The binder covers a mostly helical face of 4a-hydroxytetrahydrobiopterin dehydratase from Katanobacteria, along with nearby loops and a stretch of strand. Every structure and binding effect here is computed, and none is measured.

Target: MSDTPTLLSQEVVETFLTAHDGWEFESGERLVRQFWFVDFSDALAFVNKVGDLAVKHDHHPDILLHDWNKVTIRLFTHEVGGISNKDIALAGQINNLLEG

Starting minibinder: SEERERREREALEALQKAARAARRLRRVARRDGVDSEETKRLKKEAADLLEDIREEYPDELENPQLGTAYRAVLQAVENPANNQ

In silico complex, binder last:
Amino acid sequence: MSDTPTLLSQEVVETFLTAHDGWEFESGERLVRQFWFVDFSDALAFVNKVGDLAVKHDHHPDILLHDWNKVTIRLFTHEVGGISNKDIALAGQINNLLEG
Amino acid sequence: SEERERREREALEALQKAARAARRLRRVARRDGVDSEETKRLKKEAADLLEDIREEYPDELENPQLGTAYRAVLQAVENPANNQ
Repeated sequence: MSDTPTLLSQEVVETFLTAHDGWEFESGERLVRQFWFVDFSDALAFVNKVGDLAVKHDHHPDILLHDWNKVTIRLFTHEVGGISNKDIALAGQINNLLEG
Repeated sequence: SEERERREREALEALQKAARAARRLRRVARRDGVDSEETKRLKKEAADLLEDIREEYPDELENPQLGTAYRAVLQAVENPANNQ
């Protein structure tokens, strides 16, 4: 109950997107970002790091490893039928993975 | 109320301005590094915008929408060189 996600307005989602370029709002429904890596091994390692974040935060994105070196992440919160504060928080944490 | 709604719209507009400042900061930080004088100047500019919002609209930031937007922009300002 205390961790119930909050549905965010489009204007708030757009504010996030402005500050965190690289993420896009797909068809008004999902946050989407594609990441490119030097090779399959690096892409797979990134997938595992995103998985660790998802488990830690109990919020699970769609993760697609494709074209051998690309990972596409999609975020959506089914409980509220849209983008929630949990999606935005996780997107920010995913961005931080690339620094280290 | 109409006054509360007006102030919330103003706060959102200020947050959008701060978000644009954060975007500029992040782009320059990636280009020139976090220690460049231009990066330091842009970080102060973005941080000052957020401070002004916190001081002017404290009650409005208790709205979960605006609070979430504020924290998202703050994160971008605090970590400008993180890969974005």

Each candidate makes replacements in the incumbent, the best binder so far, and is compared with it.

Problem: Binder Ala19, in helix 1, rests against target Thr18 and Ala19, while the binder's last residue, Gln84, hydrogen-bonds through its backbone to target Arg33. The claim is that Ala19→Trp with Gln84→Ser makes a better binder. Agree or disagree?

Solution: Disagree; predicted binding is far worse, and no reliable complex emerges. Tryptophan may be too large for the space between the helices, though the two replacements cannot be judged separately.

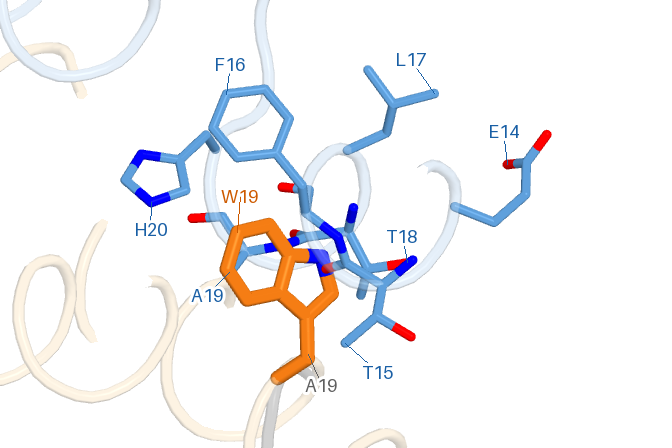
Ala19→Trp is laid onto the earlier pose near target Thr18 and Ala19, with the old side chain gray, the new one orange and target residues blue. Here and below, any dashes link polar atoms that lie close in one sampled model; some don't hold up in repeat predictions, and the text doesn't count them.

Problem: Binder Leu49, in helix 2, makes no lasting contact with the target. Does Leu49→Gln bind more tightly or more loosely?

Solution: Neither; it is predicted to bind about as well. Glutamine also stays clear of the target, which probably explains the tolerance.

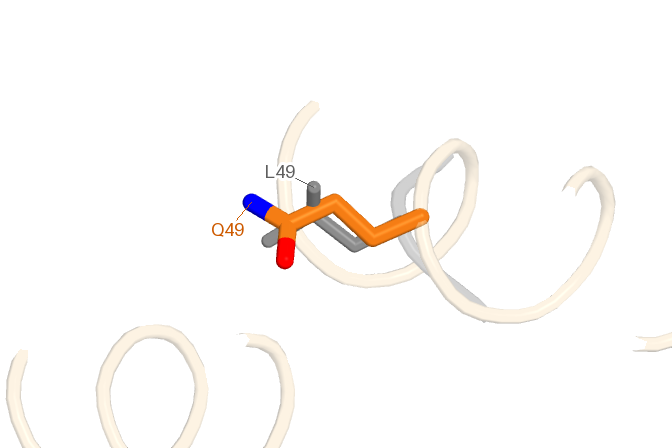
Leu49→Gln is shown with no target residue close enough to draw.

Problem: Binder Ala69, in helix 3, grazes target Val12 and Thr15. Is Ala69→Leu harmful or helpful?

Solution: Harmful, by prediction. Leucine settles against target Val12, Thr15 and Phe16, and helix 1 gains contacts. However, binder Gln65 loses a hydrogen bond to target Ser9, and binder Thr68 leaves target Leu8. The extra bulk may lever helix 3 out of its seat.

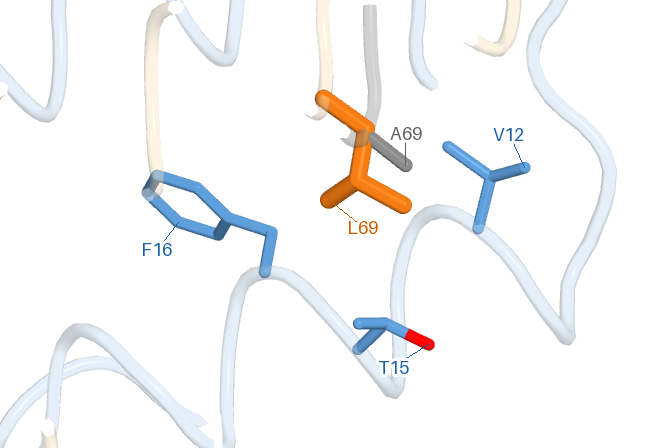
Ala69→Leu is shown with target Val12, Thr15 and Phe16.

Problem: Binder Ala19 lies against target Thr18 and Ala19. The claim is that Ala19→Asn improves on the incumbent. Agree or disagree?

Solution: Disagree; the computed result is far worse, with no dependable docking. Even this modest polar side chain seems too much for a spot that suits a methyl group.

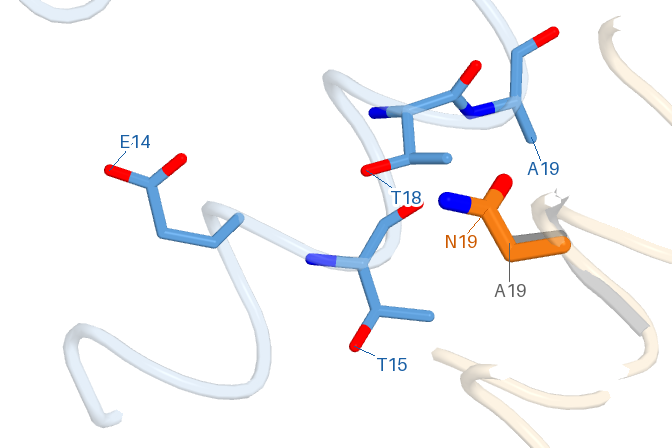
Ala19→Asn is laid onto the earlier pose near target Thr15, Thr18 and Ala19.

Problem: Binder Arg27, in helix 1, forms a salt bridge with target Asp21. Binder Ala72, in helix 3, touches target Phe16 and hydrogen-bonds through its backbone to target His20. Does Arg27→Gln with Ala72→Glu tighten or loosen binding?

Solution: It loosens predicted binding. Gln27 drops the salt bridge, although binder Arg26 takes it up. Glu72 keeps alanine's contacts and reaches target Ile88. Placing a charge among hydrophobic residues is plausibly costly, but neither replacement is tested alone.

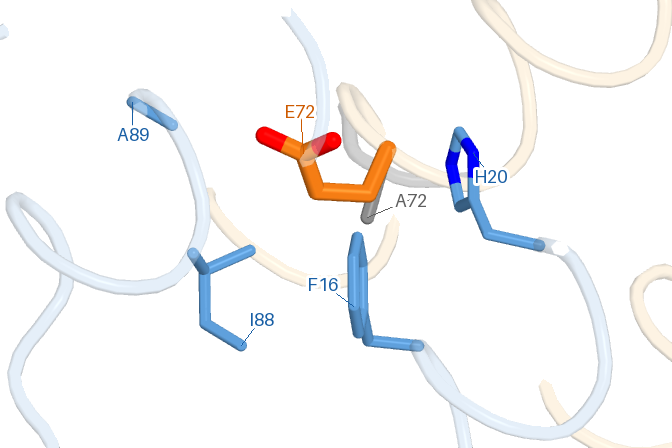
Ala72→Glu is shown with target Phe16, His20 and Ile88.

Problem: Binder Gln75, in helix 3, leans on target His20. Is Gln75→Glu harmful or helpful?

Solution: Neither, the prediction suggests. Glutamate, similar in shape, keeps that contact and adds a hydrogen bond to target Asn96, without an evident net gain.

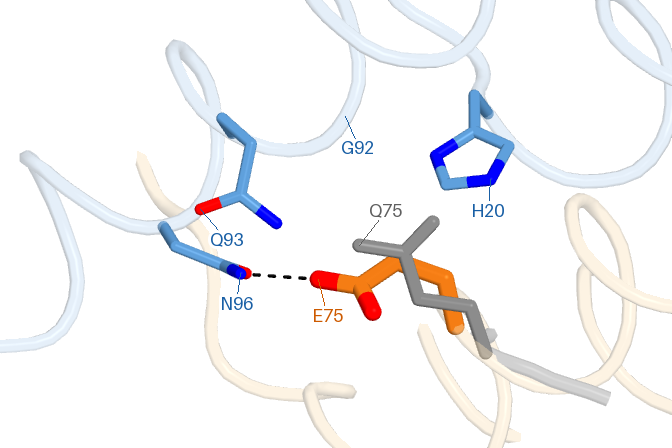
Gln75→Glu is shown with target His20, Gly92, Gln93 and Asn96.

Problem: Binder Arg23, in helix 1, lies against target Thr18. The claim is that Arg23→Met binds better. Agree or disagree?

Solution: Disagree; it is predicted to be far worse and finds no convincing placement. Arginine's charge may matter near target Asp21, but its one contact does not explain so large a loss.

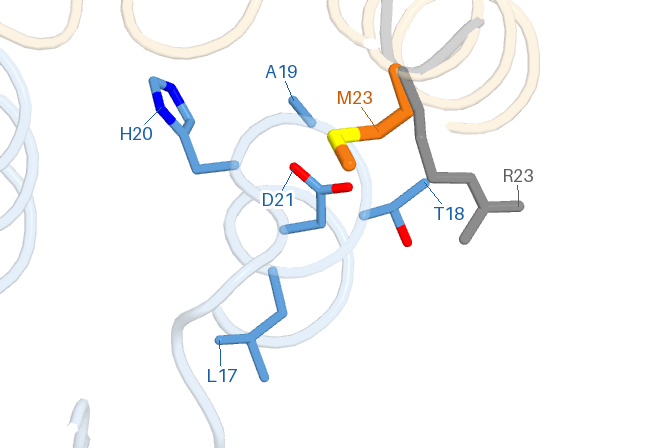
Arg23→Met is laid onto the earlier pose near target Thr18 and Asp21.

Problem: Binder Ala19 meets target Thr18 and Ala19, and binder Pro64, in helix 3, brushes target Thr6. Does Ala19→Arg with Pro64→Asn bind more tightly or more loosely?

Solution: Far more loosely, as modelled, with no trustworthy complex. Crowding at position 19 would fit the tryptophan and asparagine results, though Asn64 may contribute.

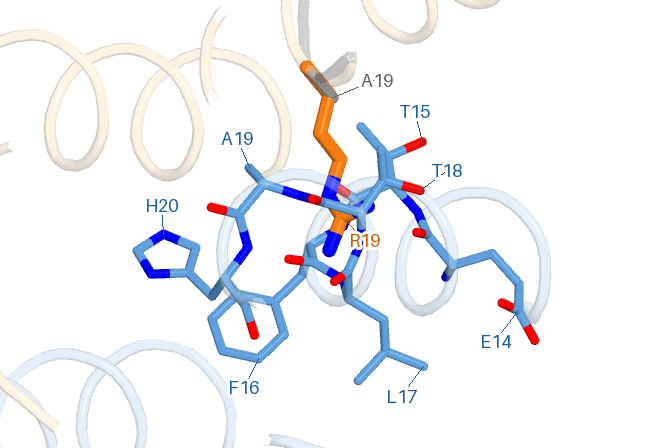
Ala19→Arg is laid onto the earlier pose near target Thr15, Thr18 and Ala19.

Problem: Binder Arg27 pairs with target Asp21. Is Arg27→His harmful or helpful?

Solution: Neither, by computation. Histidine holds no lasting contact, and the two Ala19 residues part. Binder Arg26, however, bridges to target Asp21 and hydrogen-bonds to the backbone of target Ala19, apparently compensating.

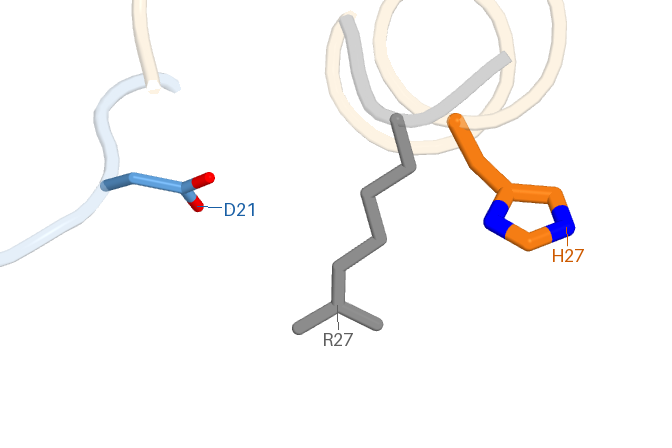
Arg27→His is shown with target Asp21.

Problem: Binder Arg23 touches target Thr18, and the backbone of binder Gln84 bonds to target Arg33. The claim is that Arg23→Val with Gln84→Leu is an improvement. Agree or disagree?

Solution: Disagree; predicted binding is far worse. Valine still touches target Thr18, while Leu84 lets go and binder Asn83 bonds to target Arg33 instead. The methionine result makes the loss of Arg23 a suspect, but this pair cannot settle it.

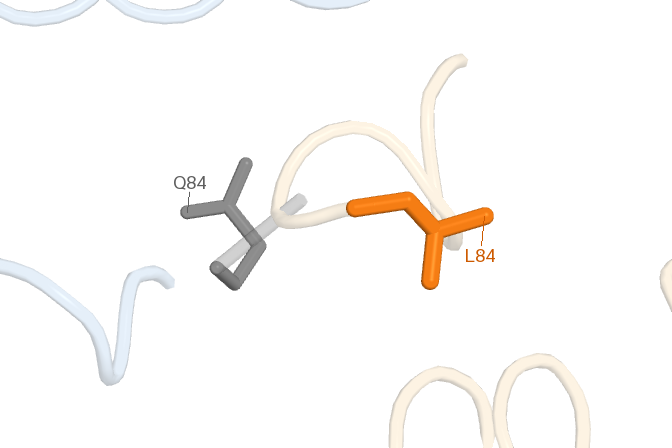
Gln84→Leu is shown with the old binder laid onto the new pose and no target residue close enough to draw.

Problem: Binder Glu37, in helix 2, has no lasting target contact. Does Glu37→Pro tighten or loosen binding?

Solution: Neither; computed binding is about equal. Proline also stays off the target, and it is probably tolerated because it sits near the start of the helix.

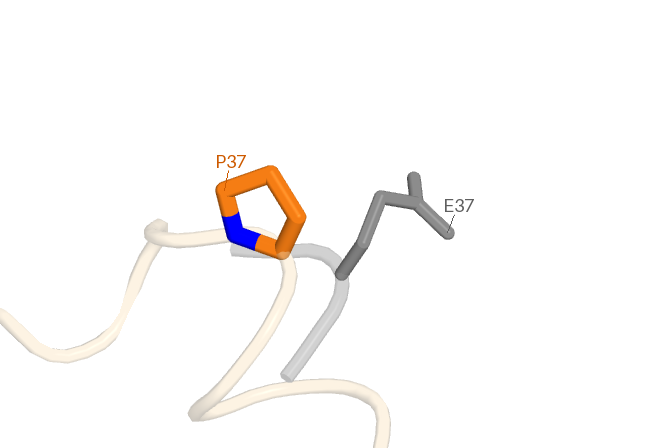
Glu37→Pro is shown with no target residue close enough to draw.

Problem: Binder Leu12, in helix 1, touches target Glu11, while binder Asn79, in the loop after helix 3, has no regular partner. Is Leu12→Met with Asn79→His harmful or helpful?

Solution: Helpful, by prediction, and both are carried forward. Flexible methionine spreads across target Glu11, Val12 and Thr15, and the histidine ring meets target Asn96 and Glu99. Binder Gln16 also bonds to target Glu11, and binder Arg26 engages target Ala19 and Asp21. Broader coverage probably helps, though neither replacement can take sole credit.

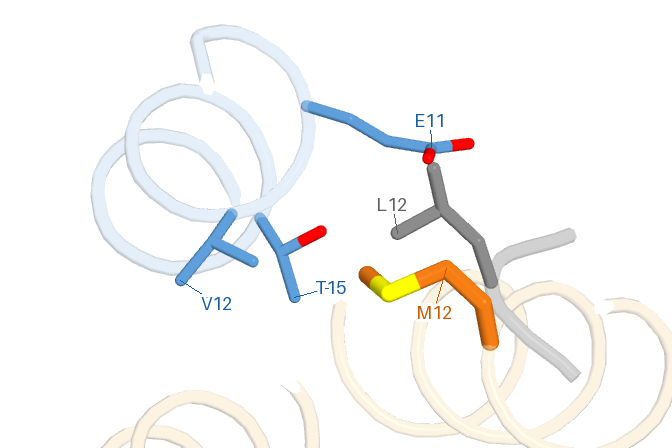
Leu12→Met is shown with target Glu11, Val12 and Thr15.

Problem: Binder Pro64 only skims target Thr6. The claim is that Pro64→Val beats the new incumbent. Agree or disagree?

Solution: Agree; it is predicted to bind better and becomes the incumbent. Valine nestles against target Thr6 and Asn85, so its compact branched side chain seems to fill this edge better, even as binder Gln84 slips off target Trp36.

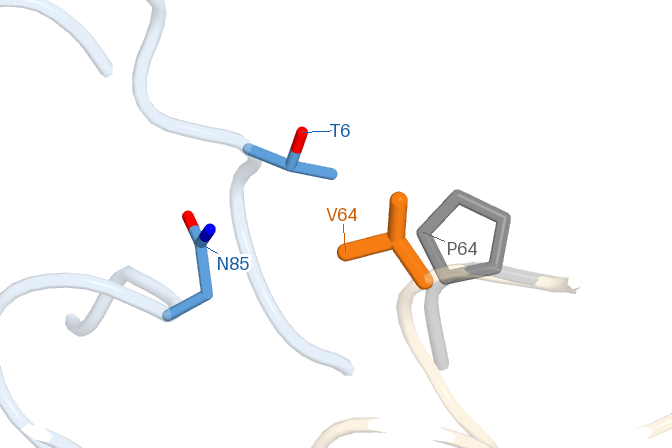
Pro64→Val is shown with target Thr6 and Asn85.

Problem: Binder Gln75 now touches target His20 and Gly92, and hydrogen-bonds to target Asn96 and the Gly92 backbone. Does Gln75→Asn bind more tightly or more loosely?

Solution: More tightly, as modelled, so it is kept. Asparagine retains the His20 contact and both hydrogen bonds, and binder Asn82 gains a bond to target Asn96. The shorter amide may do the same work with less flexibility to give up.

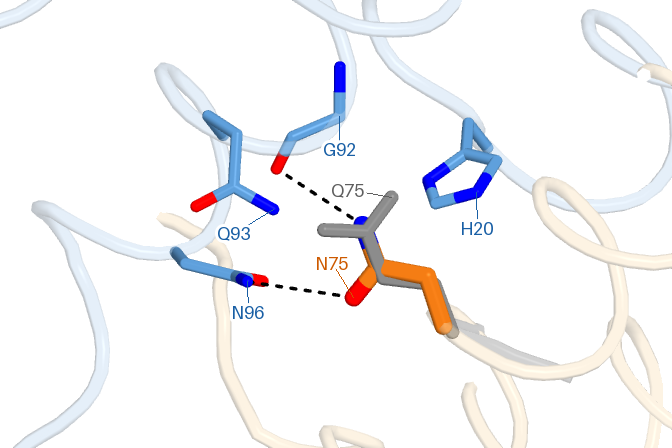
Gln75→Asn is shown with target His20, Gly92, Gln93 and Asn96.

Problem: In helix 3, binder Ala69 grazes target Val12 and Thr15, and binder Glu78 brushes target Glu99. Is Ala69→Met with Glu78→Arg harmful or helpful?

Solution: Very harmful, by prediction. Arg78 still only brushes target Glu99. Met69 presses on target Val12 and Thr15, but binder Met12 loses target Thr15 and binder Ala72 loses target Phe16. As with leucine, bulk at 69 may displace its neighbors, although Arg78 could share the blame.

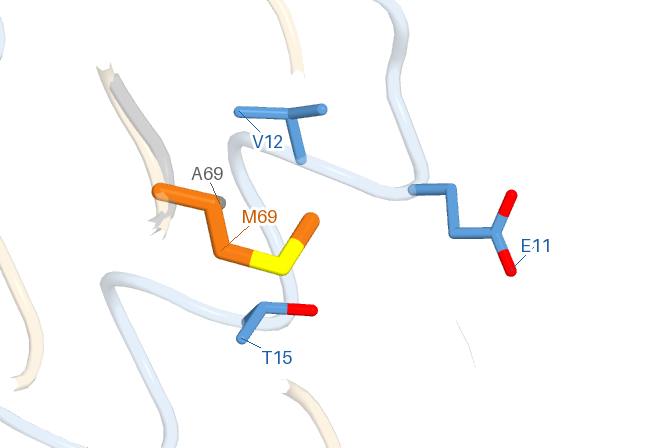
Ala69→Met is shown with target Glu11, Val12 and Thr15.

Problem: Binder Ala72 contacts target Phe16 and His20, and binder Asn75 engages target His20, Gly92 and Asn96. The claim is that Ala72→Val with Asn75→Lys binds better. Agree or disagree?

Solution: Disagree; predicted binding is far worse. Valine keeps alanine's contacts, but lysine loses both hydrogen bonds and merely skims target His20 and Gln93. Binder Val64 and Thr68 leave target Asn85, and Thr68 also leaves target Ile88. Added bulk, lost bonds or both may unseat helix 3.

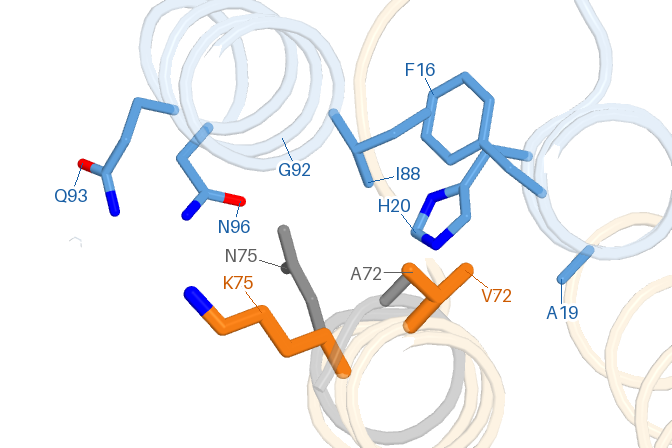
Ala72→Val and Asn75→Lys are shown with target Phe16, His20, Ile88, Gly92 and Asn96.

The best design carries Leu12→Met, Pro64→Val, Gln75→Asn and Asn79→His. It is predicted to bind far better than the starting binder, with a confidently modelled interface.

Final minibinder: SEERERREREAMEALQKAARAARRLRRVARRDGVDSEETKRLKKEAADLLEDIREEYPDELENVQLGTAYRAVLNAVEHPANNQ

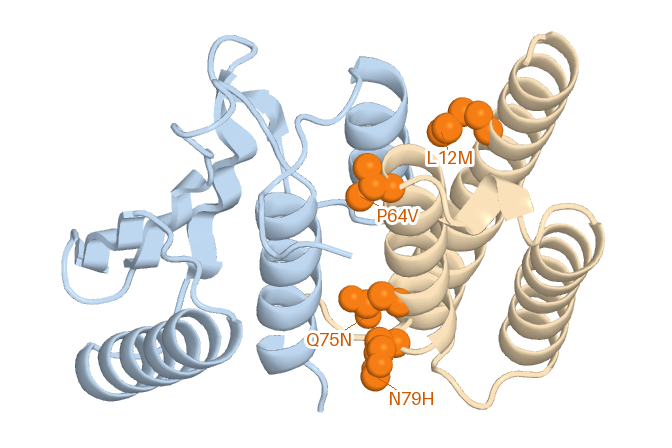
The final complex shows the target in pale blue, the binder in pale orange and the side chains that differ from the start as orange spheres.

The predictions favor a binder whose helices 1 and 3 sit close against this target. In helix 1, that means a flexible hydrophobic Met12 over target Glu11, Val12 and Thr15, and a small Ala19 and a retained Arg23 by target Thr18. Binder arginines supply salt bridges, Arg9 to target Glu11 and Arg26 and Arg30 to target Asp21, while Arg27 appears replaceable.

In helix 3, they favor a compact Val64 by target Thr6 and Asn85, Gln65 bonding to target Leu7 and Ser9, and Thr68 against target Leu8, Asn85 and Ile88. Alanines at 69, 72 and 76 allow a close approach, and the short amide of Asn75 bonds to target Gly92 and Asn96. Beyond the helix, binder His79 and Asn82 offer polar groups to target Asn96 and Glu99, and binder Gln84 reaches target Phe35 and Trp36.

The predictions argue against larger side chains at binder positions 19 and 69 and against hydrophobic substitutes for Arg23. Less certainly, they disfavor bulk or charge at 72 and lysine at 75. Extra contacts at one position seem of little use when they cost the neighboring residues theirs.